Minibinder variants against a putative acetyltransferase from Vibrio caribbeanicus

Target sequence: MRIRFQTATDKEYAEHLVKSNMAPYYQARGIEWDSPRYQMSWKEFDNYEVLVGDIRVGVARFTYDDATTYIRDLQIEPGHQGQGLGSECFSHIKTRAIQRGSSRIILRAFEENPAIKLYRYLGYRKIRAGQGLIEMQLLLGNEHIKPPSL

Starting binder sequence: MTLEELKEEIKELVKEKGVEAEELLGLIQFLIDDPEDIKEVIEEFKELVETEGPEKAAKAIMNKLYLKYGVN

Computed backbone of the complex, before any changes:
Amino acid sequence: MRIRFQTATDKEYAEHLVKSNMAPYYQARGIEWDSPRYQMSWKEFDNYEVLVGDIRVGVARFTYDDATTYIRDLQIEPGHQGQGLGSECFSHIKTRAIQRGSSRIILRAFEENPAIKLYRYLGYRKIRAGQGLIEMQLLLGNEHIKPPSL
Amino acid sequence: MTLEELKEEIKELVKEKGVEAEELLGLIQFLIDDPEDIKEVIEEFKELVETEGPEKAAKAIMNKLYLKYGVN
Repeated sequence: MRIRFQTATDKEYAEHLVKSNMAPYYQARGIEWDSPRYQMSWKEFDNYEVLVGDIRVGVARFTYDDATTYIRDLQIEPGHQGQGLGSECFSHIKTRAIQRGSSRIILRAFEENPAIKLYRYLGYRKIRAGQGLIEMQLLLGNEHIKPPSL
Repeated sequence: MTLEELKEEIKELVKEKGVEAEELLGLIQFLIDDPEDIKEVIEEFKELVETEGPEKAAKAIMNKLYLKYGVN
């Protein structure tokens, strides 16, 4: 299965997908979705659609500093989950971050998010935890780490 | 304002505003590294407390932080 990232222009699609996928975590915390705030992030983030062939299946959104690629959103449509697309997205993101000259990739997740097991399997390591959140890092650049067998 | 001065201000806010401020200020410390960004969020929280009360203000700011800093 070959994925690609394409510059996203459909922020309504992206907002709907992220809101829908993240709703259980927000509901558990009593936090309401803030659409104006999400729309402001569109101007601040580097936004991509995730495609398989010509089929849009998700969203990937980033920010950067000198040494770091930050994954701000990575969301796959529920109907396309469980098919290895998450792992393919992270492989693509790793290549992209290396090409940009990043020395690391950072993401944050709610601690109960089951995707944390996938992140750890892909070589991300916890660097902070607190407030119901976990921050994970993948170091880039010096050594190729063999992907584990799936 | 220095990071140490901001930390002292956070302690005073927790003392004055209770549990809701404690949760928000812990999140600020986890998500935000830049002292100027911390200062801006604290000032916004203080302003919102005056109009909405500490519980509603804390939740509104926490919602902003989750979206601004991207949590998966």

All structures and changes in binding were computed, not measured.

1. V71E was made in the starting design, the initial template. The binder's loop residue Val71 had packed against target Ala109, Phe110 and Leu133. Following this mutation, the binder was predicted to bind less tightly. Glu71 gained hydrogen bonds to target Tyr26, Phe110 and Asn113 but lost Leu133. The new bonds probably did not repay the cost of placing a charge against a nonpolar patch.

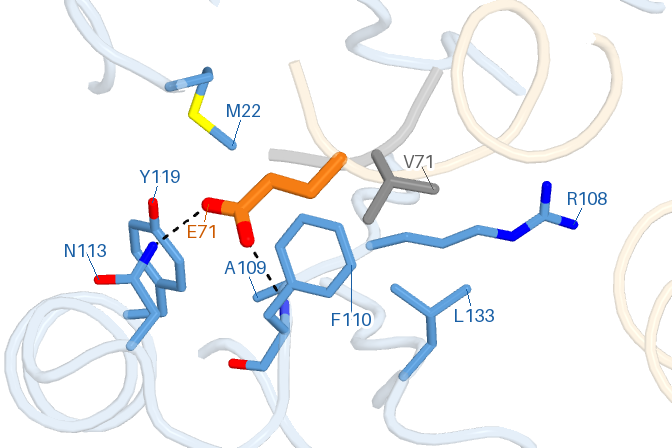
V71E near target Ala109, Phe110 and Asn113, with the old side chain gray, the new one orange and target residues blue. The close-ups each come from a single predicted structure, whose polar contacts are dashed; a bond that most other predictions lack is treated as absent in the text.

2. G26S, L27F and N63D were combined. In binder helix 2, Gly26 and Leu27 had grazed target Gln131; in helix 4, Asn63 had touched target Ile31 and hydrogen-bonded to the Glu32 backbone. The variant's predicted affinity was far below the template's. No reliable complex emerged. Asp63 may have been repelled by target Glu32 and Asp34, but its effect was not isolated.

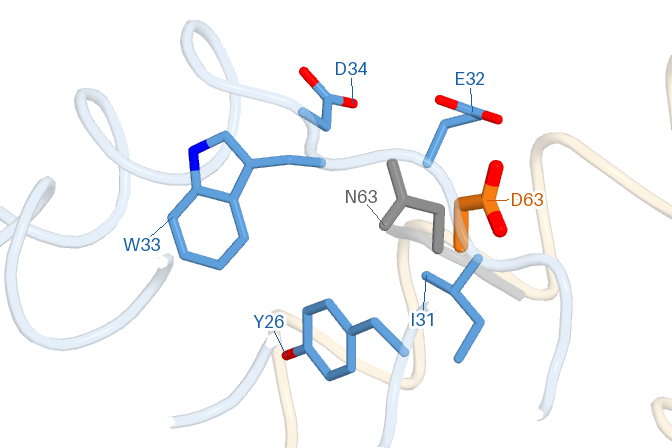
N63D near target Ile31, Glu32 and Asp34.

3. N72K replaced the binder's C-terminal asparagine, which had hydrogen-bonded to target Leu74, Arg108, Phe110 and Asn113. The affinity prediction showed no real departure from the template, which was retained. Lys72 kept the backbone bonds to target Arg108, Phe110 and Asn113, and its side chain bonded to Tyr119. The main chain seemed to matter more here than the particular side chain.

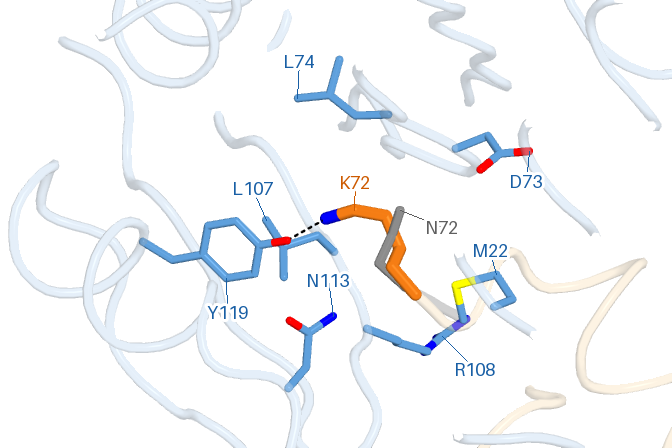
N72K near target Asp73, Leu74 and Tyr119.

4. L27A, K59R and L67G came together. Binder Leu27 and Lys59 had made only glancing contacts, whereas Leu67 in helix 4 had rested on target Tyr26, Trp33, Asp34 and Arg37. With these mutations, binding was expected to be much weaker. The binder could not be placed confidently. Glycine removes packing and tends to destabilize helices, making L67G a plausible but unproven cause.

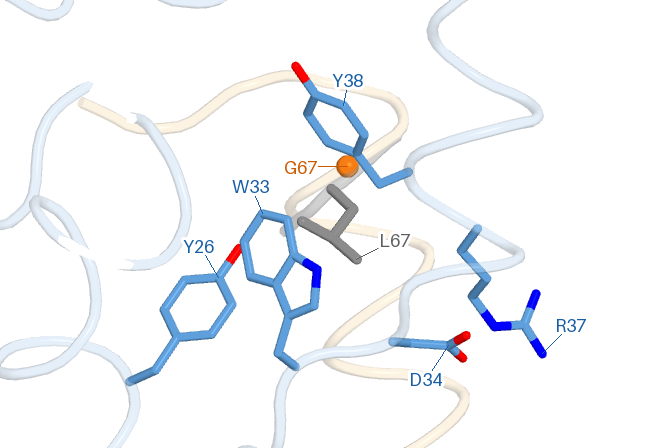
L67G near target Tyr26, Trp33 and Arg37.

5. Y66A removed a helix 4 ring that had lain against target Ile31, Phe110 and Leu133. For this variant, computed affinity was far lower than the template's. No dependable binding arrangement was found. Alanine was presumably too small to bridge these nonpolar residues, suggesting that Tyr66 was an anchor.

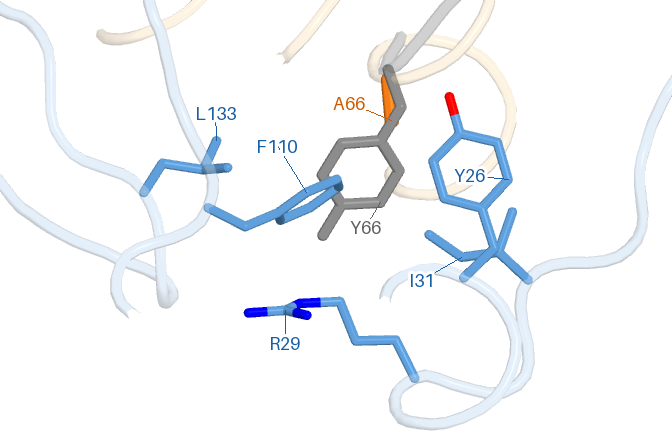
Y66A near target Ile31, Phe110 and Leu133.

6. F30W enlarged a helix 2 ring that had covered target Arg128, Ala129, Gly130, Leu133 and Ile134. Predicted affinity was essentially unchanged, and the template stayed. Trp30 covered much the same stretch, exchanging target Ile134 for Gln131 and keeping a backbone hydrogen bond to Arg128. This surface apparently accepted either ring without rewarding extra size.

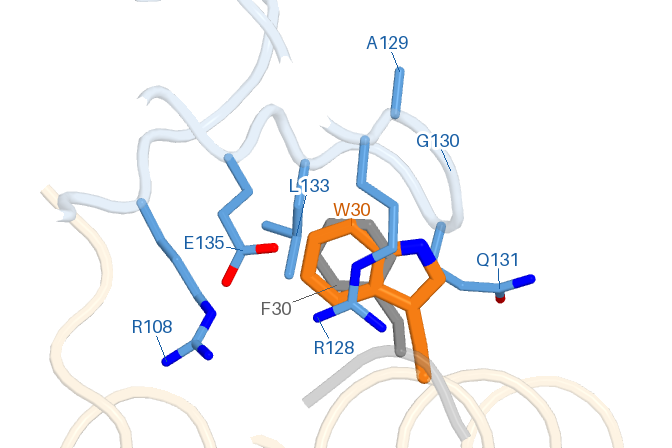
F30W near target Arg128, Gly130 and Leu133.

7. N63F replaced the binder asparagine that had touched target Ile31 and bonded to the Glu32 backbone. Following this mutation, the binder was predicted to bind much more tightly, and the variant became the template. Phe63 gave up the hydrogen bond but packed against target Tyr26, Ile31, Trp33, Asp34 and Arg37, while binder Leu67 lost contact with Tyr26 and Trp33. The ring probably filled this partly aromatic site better than a small amide could.

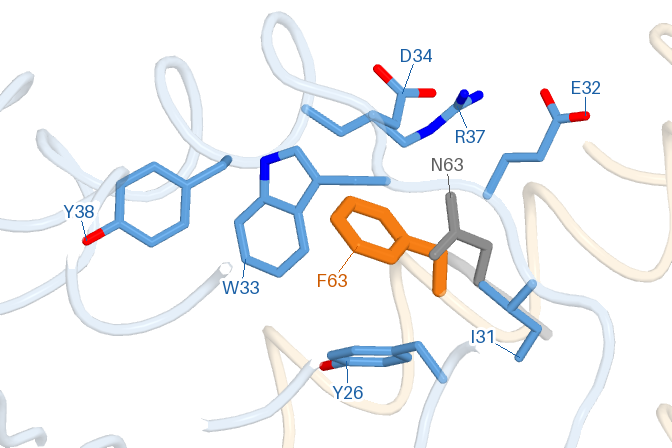
N63F near target Tyr26, Ile31, Trp33 and Arg37.

8. K59E, K64R and G70F were tested together. Binder Lys59 had bonded to the target's Arg29 backbone and touched Gly30 and Ile31. Binder Lys64 had skimmed target Arg37, and the loop residue Gly70 had skimmed Ile71, Arg72 and Arg108. The variant's modelled affinity fell far below the template's. Its placement was uncertain. Charge reversal at position 59 or crowding at position 70 could each have contributed.

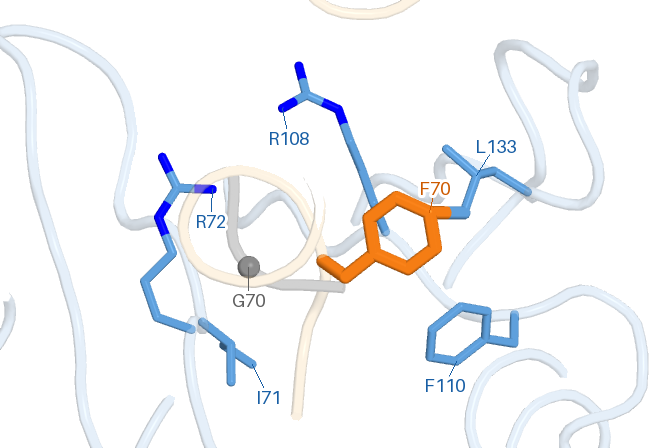
G70F near target Ile71, Arg72 and Arg108.

9. G70E alone changed the same binder glycine, with its faint contacts to target Ile71, Arg72 and Arg108. The affinity prediction was a decline from the template. Glu70 packed against target Arg72 without forming a salt bridge, and binder Asn72 lost hydrogen bonds to the target's Arg108 and Phe110 backbones. Glycine's flexibility may have been needed to seat the tail.

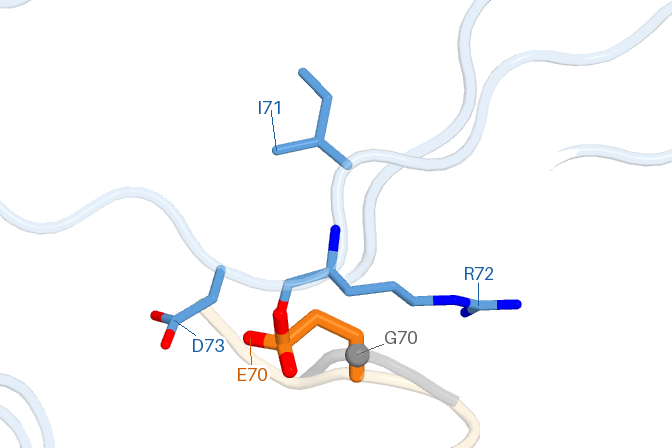
G70E near target Ile71, Arg72 and Asp73.

10. V19P, F45Y and L67I were combined. Binder Val19 in helix 2 and Phe45 in helix 3 had no persistent target contact; Leu67 had been resting on target Tyr38. With these mutations, tighter binding was predicted, and all were carried forward. Ile67 stayed on target Tyr38, which Phe63 now also reached, while Pro19 and Tyr45 remained off the interface. A subtle repositioning of the helices was possible, but no single mutation could be credited.

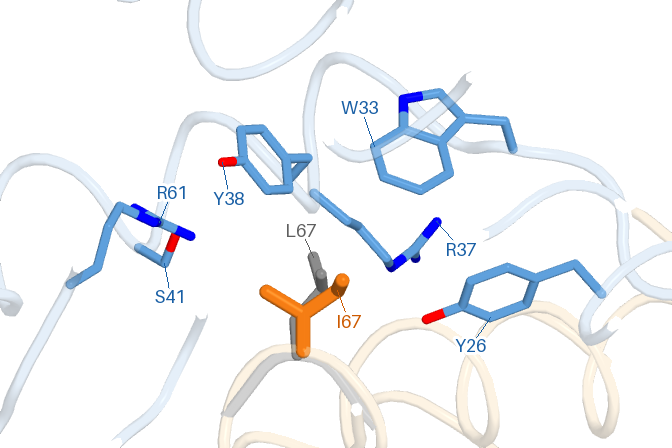
L67I near target Trp33, Arg37 and Tyr38.

11. E23K and I38L changed a helix 2 residue that had brushed target Gln131 and a helix 3 residue with no stable target contact. The variant's computed affinity was higher, and it became the template. Neither new residue added contacts. Elsewhere, binder Lys68 formed a salt bridge with target Glu44 and binder Leu27 met target Leu133, which Tyr66 lost. Any benefit seemed indirect, and the contacts did not establish its cause.

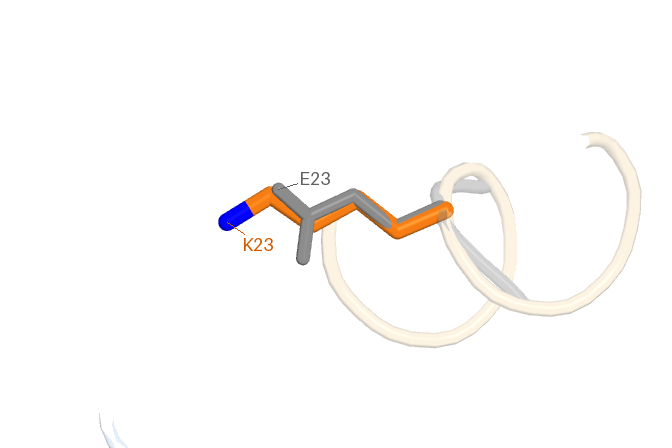
E23K, with no target residue close enough to be drawn.

12. A60L, F63L and Y69I all fell in binder helix 4. Ala60 had grazed target Arg37, Phe63 had occupied the site around target Trp33, and Tyr69 had bonded through its backbone to target Arg72 and Arg108. Predicted affinity declined, so the template was kept. Leu60 and Ile69 added packing, but the position 69 hydrogen bonds disappeared and Leu63 fell short of target Tyr38. Those losses may have outweighed the added nonpolar contact.

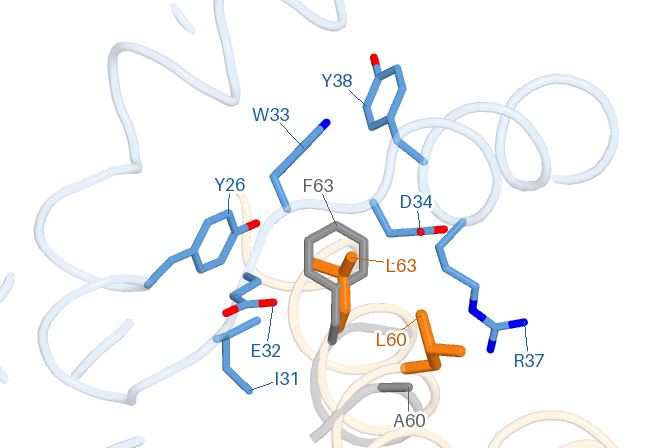
F63L and A60L near target Trp33, Asp34, Arg37 and Tyr38.

13. M62L, Y66L and N72S were made together. Binder Met62 had touched target Ile31, Tyr66 had spanned target Tyr26, Arg29, Ile31 and Phe110, and Asn72 had secured the tail through hydrogen bonds. Following these mutations, the binder was expected to bind far less tightly. Ser72 preserved the backbone bonds, but Leu62 scarcely reached target Ile31 and Leu66 retained only Phe110. As with Y66A, losing the ring was a likely contributor.

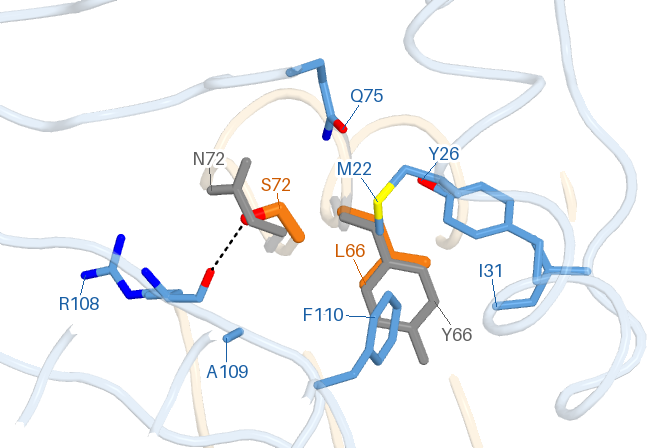
N72S and Y66L near target Tyr26, Ile31, Arg108 and Phe110.

14. L31F, Y69R and N72P were combined. In binder helix 2, Leu31 had packed against target Arg108 and Leu133, while Tyr69 and Asn72 had supplied hydrogen bonds around Arg108. For this variant, modelled affinity was much lower than the template's. Phe31 kept the same partners, but Arg69 lost the bond to target Arg108 and Pro72 made no hydrogen bonds. Proline lacks a backbone NH and restricts the chain, so it probably disrupted the pairing that lysine and serine had preserved.

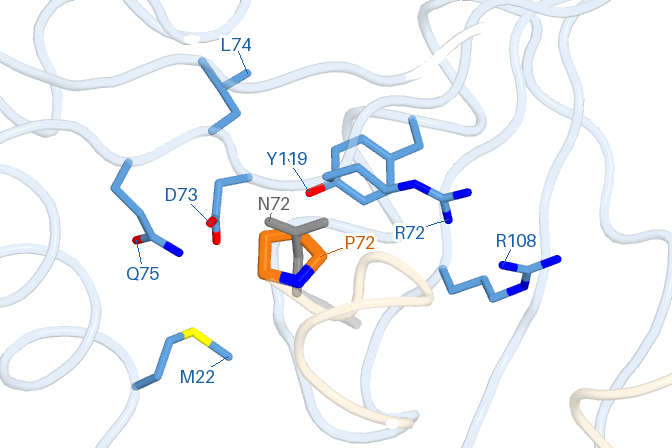
N72P near target Leu74, Gln75 and Arg108.

15. F30N and V71W were paired. Binder Phe30 had covered target Arg128 through Gln131 and Leu133; Val71 had sat on target Ala109, Phe110 and Leu133. The affinity prediction was a steep decline. Asn30 kept its backbone bond but packed only against target Gly130, whereas Trp71 retained valine's partners and added Arg108. Lost aromatic coverage seemed the likelier cause, although strain from tryptophan could not be excluded.

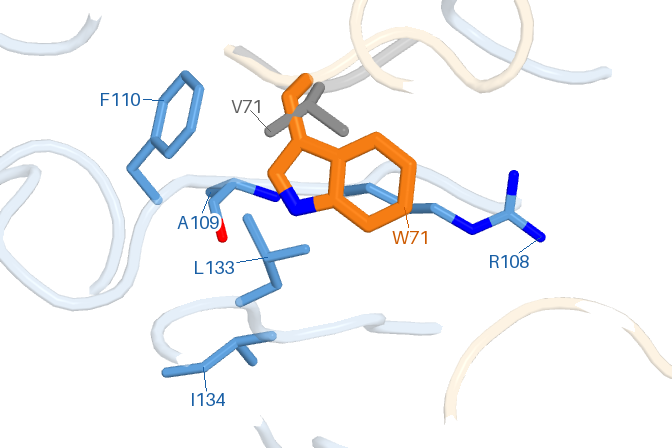
V71W near target Arg108, Ala109, Phe110 and Leu133.

16. L48E and I67W changed binder Leu48 in helix 3, which had just reached target Arg37, and Ile67, which had leaned on target Tyr38. With these mutations, the binder was predicted to bind about as tightly as the template, which was retained. Glu48 formed a salt bridge with target Arg37, and Trp67 spread across target Arg37, Tyr38, Met40, Ser41, Glu44 and Phe45. Binder Met62 lost target Ile31, but the contacts did not clearly explain why the broader interface brought no gain.

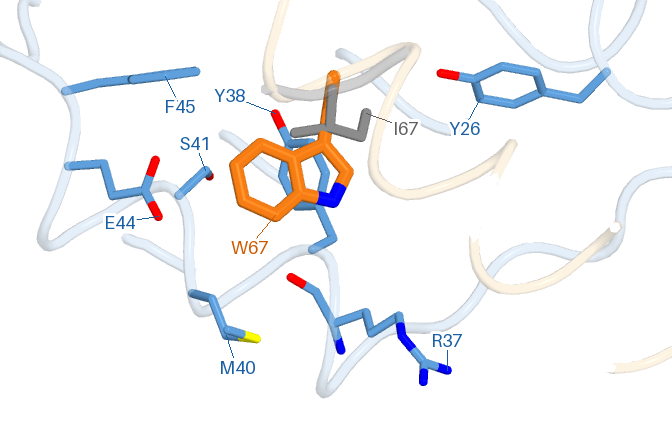
I67W near target Arg37, Tyr38, Ser41 and Phe45.

17. F30Y, F63K and V71L altered the binder's nonpolar contacts around target Gly130, Trp33 and Phe110, respectively. The variant's predicted affinity was far lower than the template's. No trustworthy complex was obtained. Lys63 put a positive charge in place of a well-packed ring near target Arg37 and was the strongest suspect, though it was not tested alone.

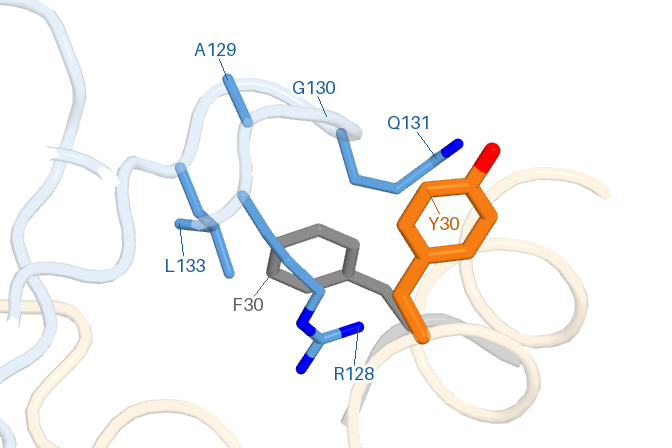
F30Y, laid onto the template's pose, near target Arg128, Gly130 and Leu133.

The best design was variant 11, carrying V19P, E23K, I38L, F45Y, N63F and L67I. It had a confidently modelled interface and was predicted to bind far more tightly than the starting design.

Final binder sequence: MTLEELKEEIKELVKEKGPEAEKLLGLIQFLIDDPEDLKEVIEEYKELVETEGPEKAAKAIMFKLYIKYGVN

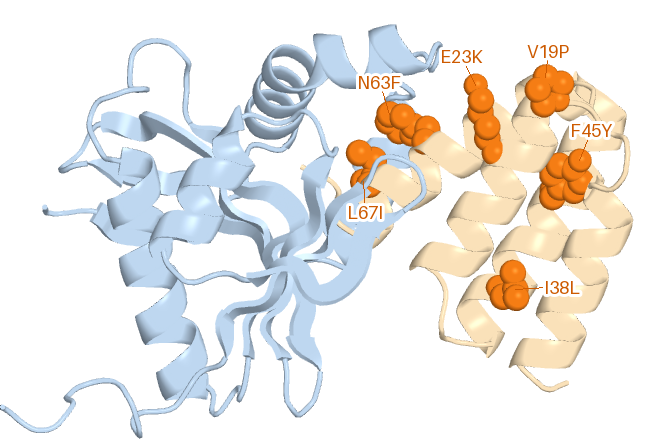
The final complex, with the target pale blue, the binder pale orange and side chains that differ from the start as orange spheres.

Overall, the predictions favored aromatic side chains at key binder positions: Phe63 against target Tyr26, Ile31 and Trp33; Tyr66 between target Ile31 and Phe110; and phenylalanine or tryptophan at position 30, over target Arg128 to Leu133. The evidence was most direct at positions 63 and 66, where single mutations produced large predicted changes.

At the binder's C-terminus, the predictions favored flexible Gly70, nonpolar Val71 and a residue at position 72 able to pair its backbone with target Arg108 and Phe110. Binder Ile67 on target Tyr38 and the salt bridge from binder Lys68 to target Glu44 played supporting roles, though neither was tested alone. The predictions disfavored glutamate at positions 70 and 71 and alanine at 66, and, with less certainty, proline at 72, a charge at 63 and a small polar residue at 30. Added bulk or extra hydrogen bonds did not by themselves guarantee higher predicted affinity.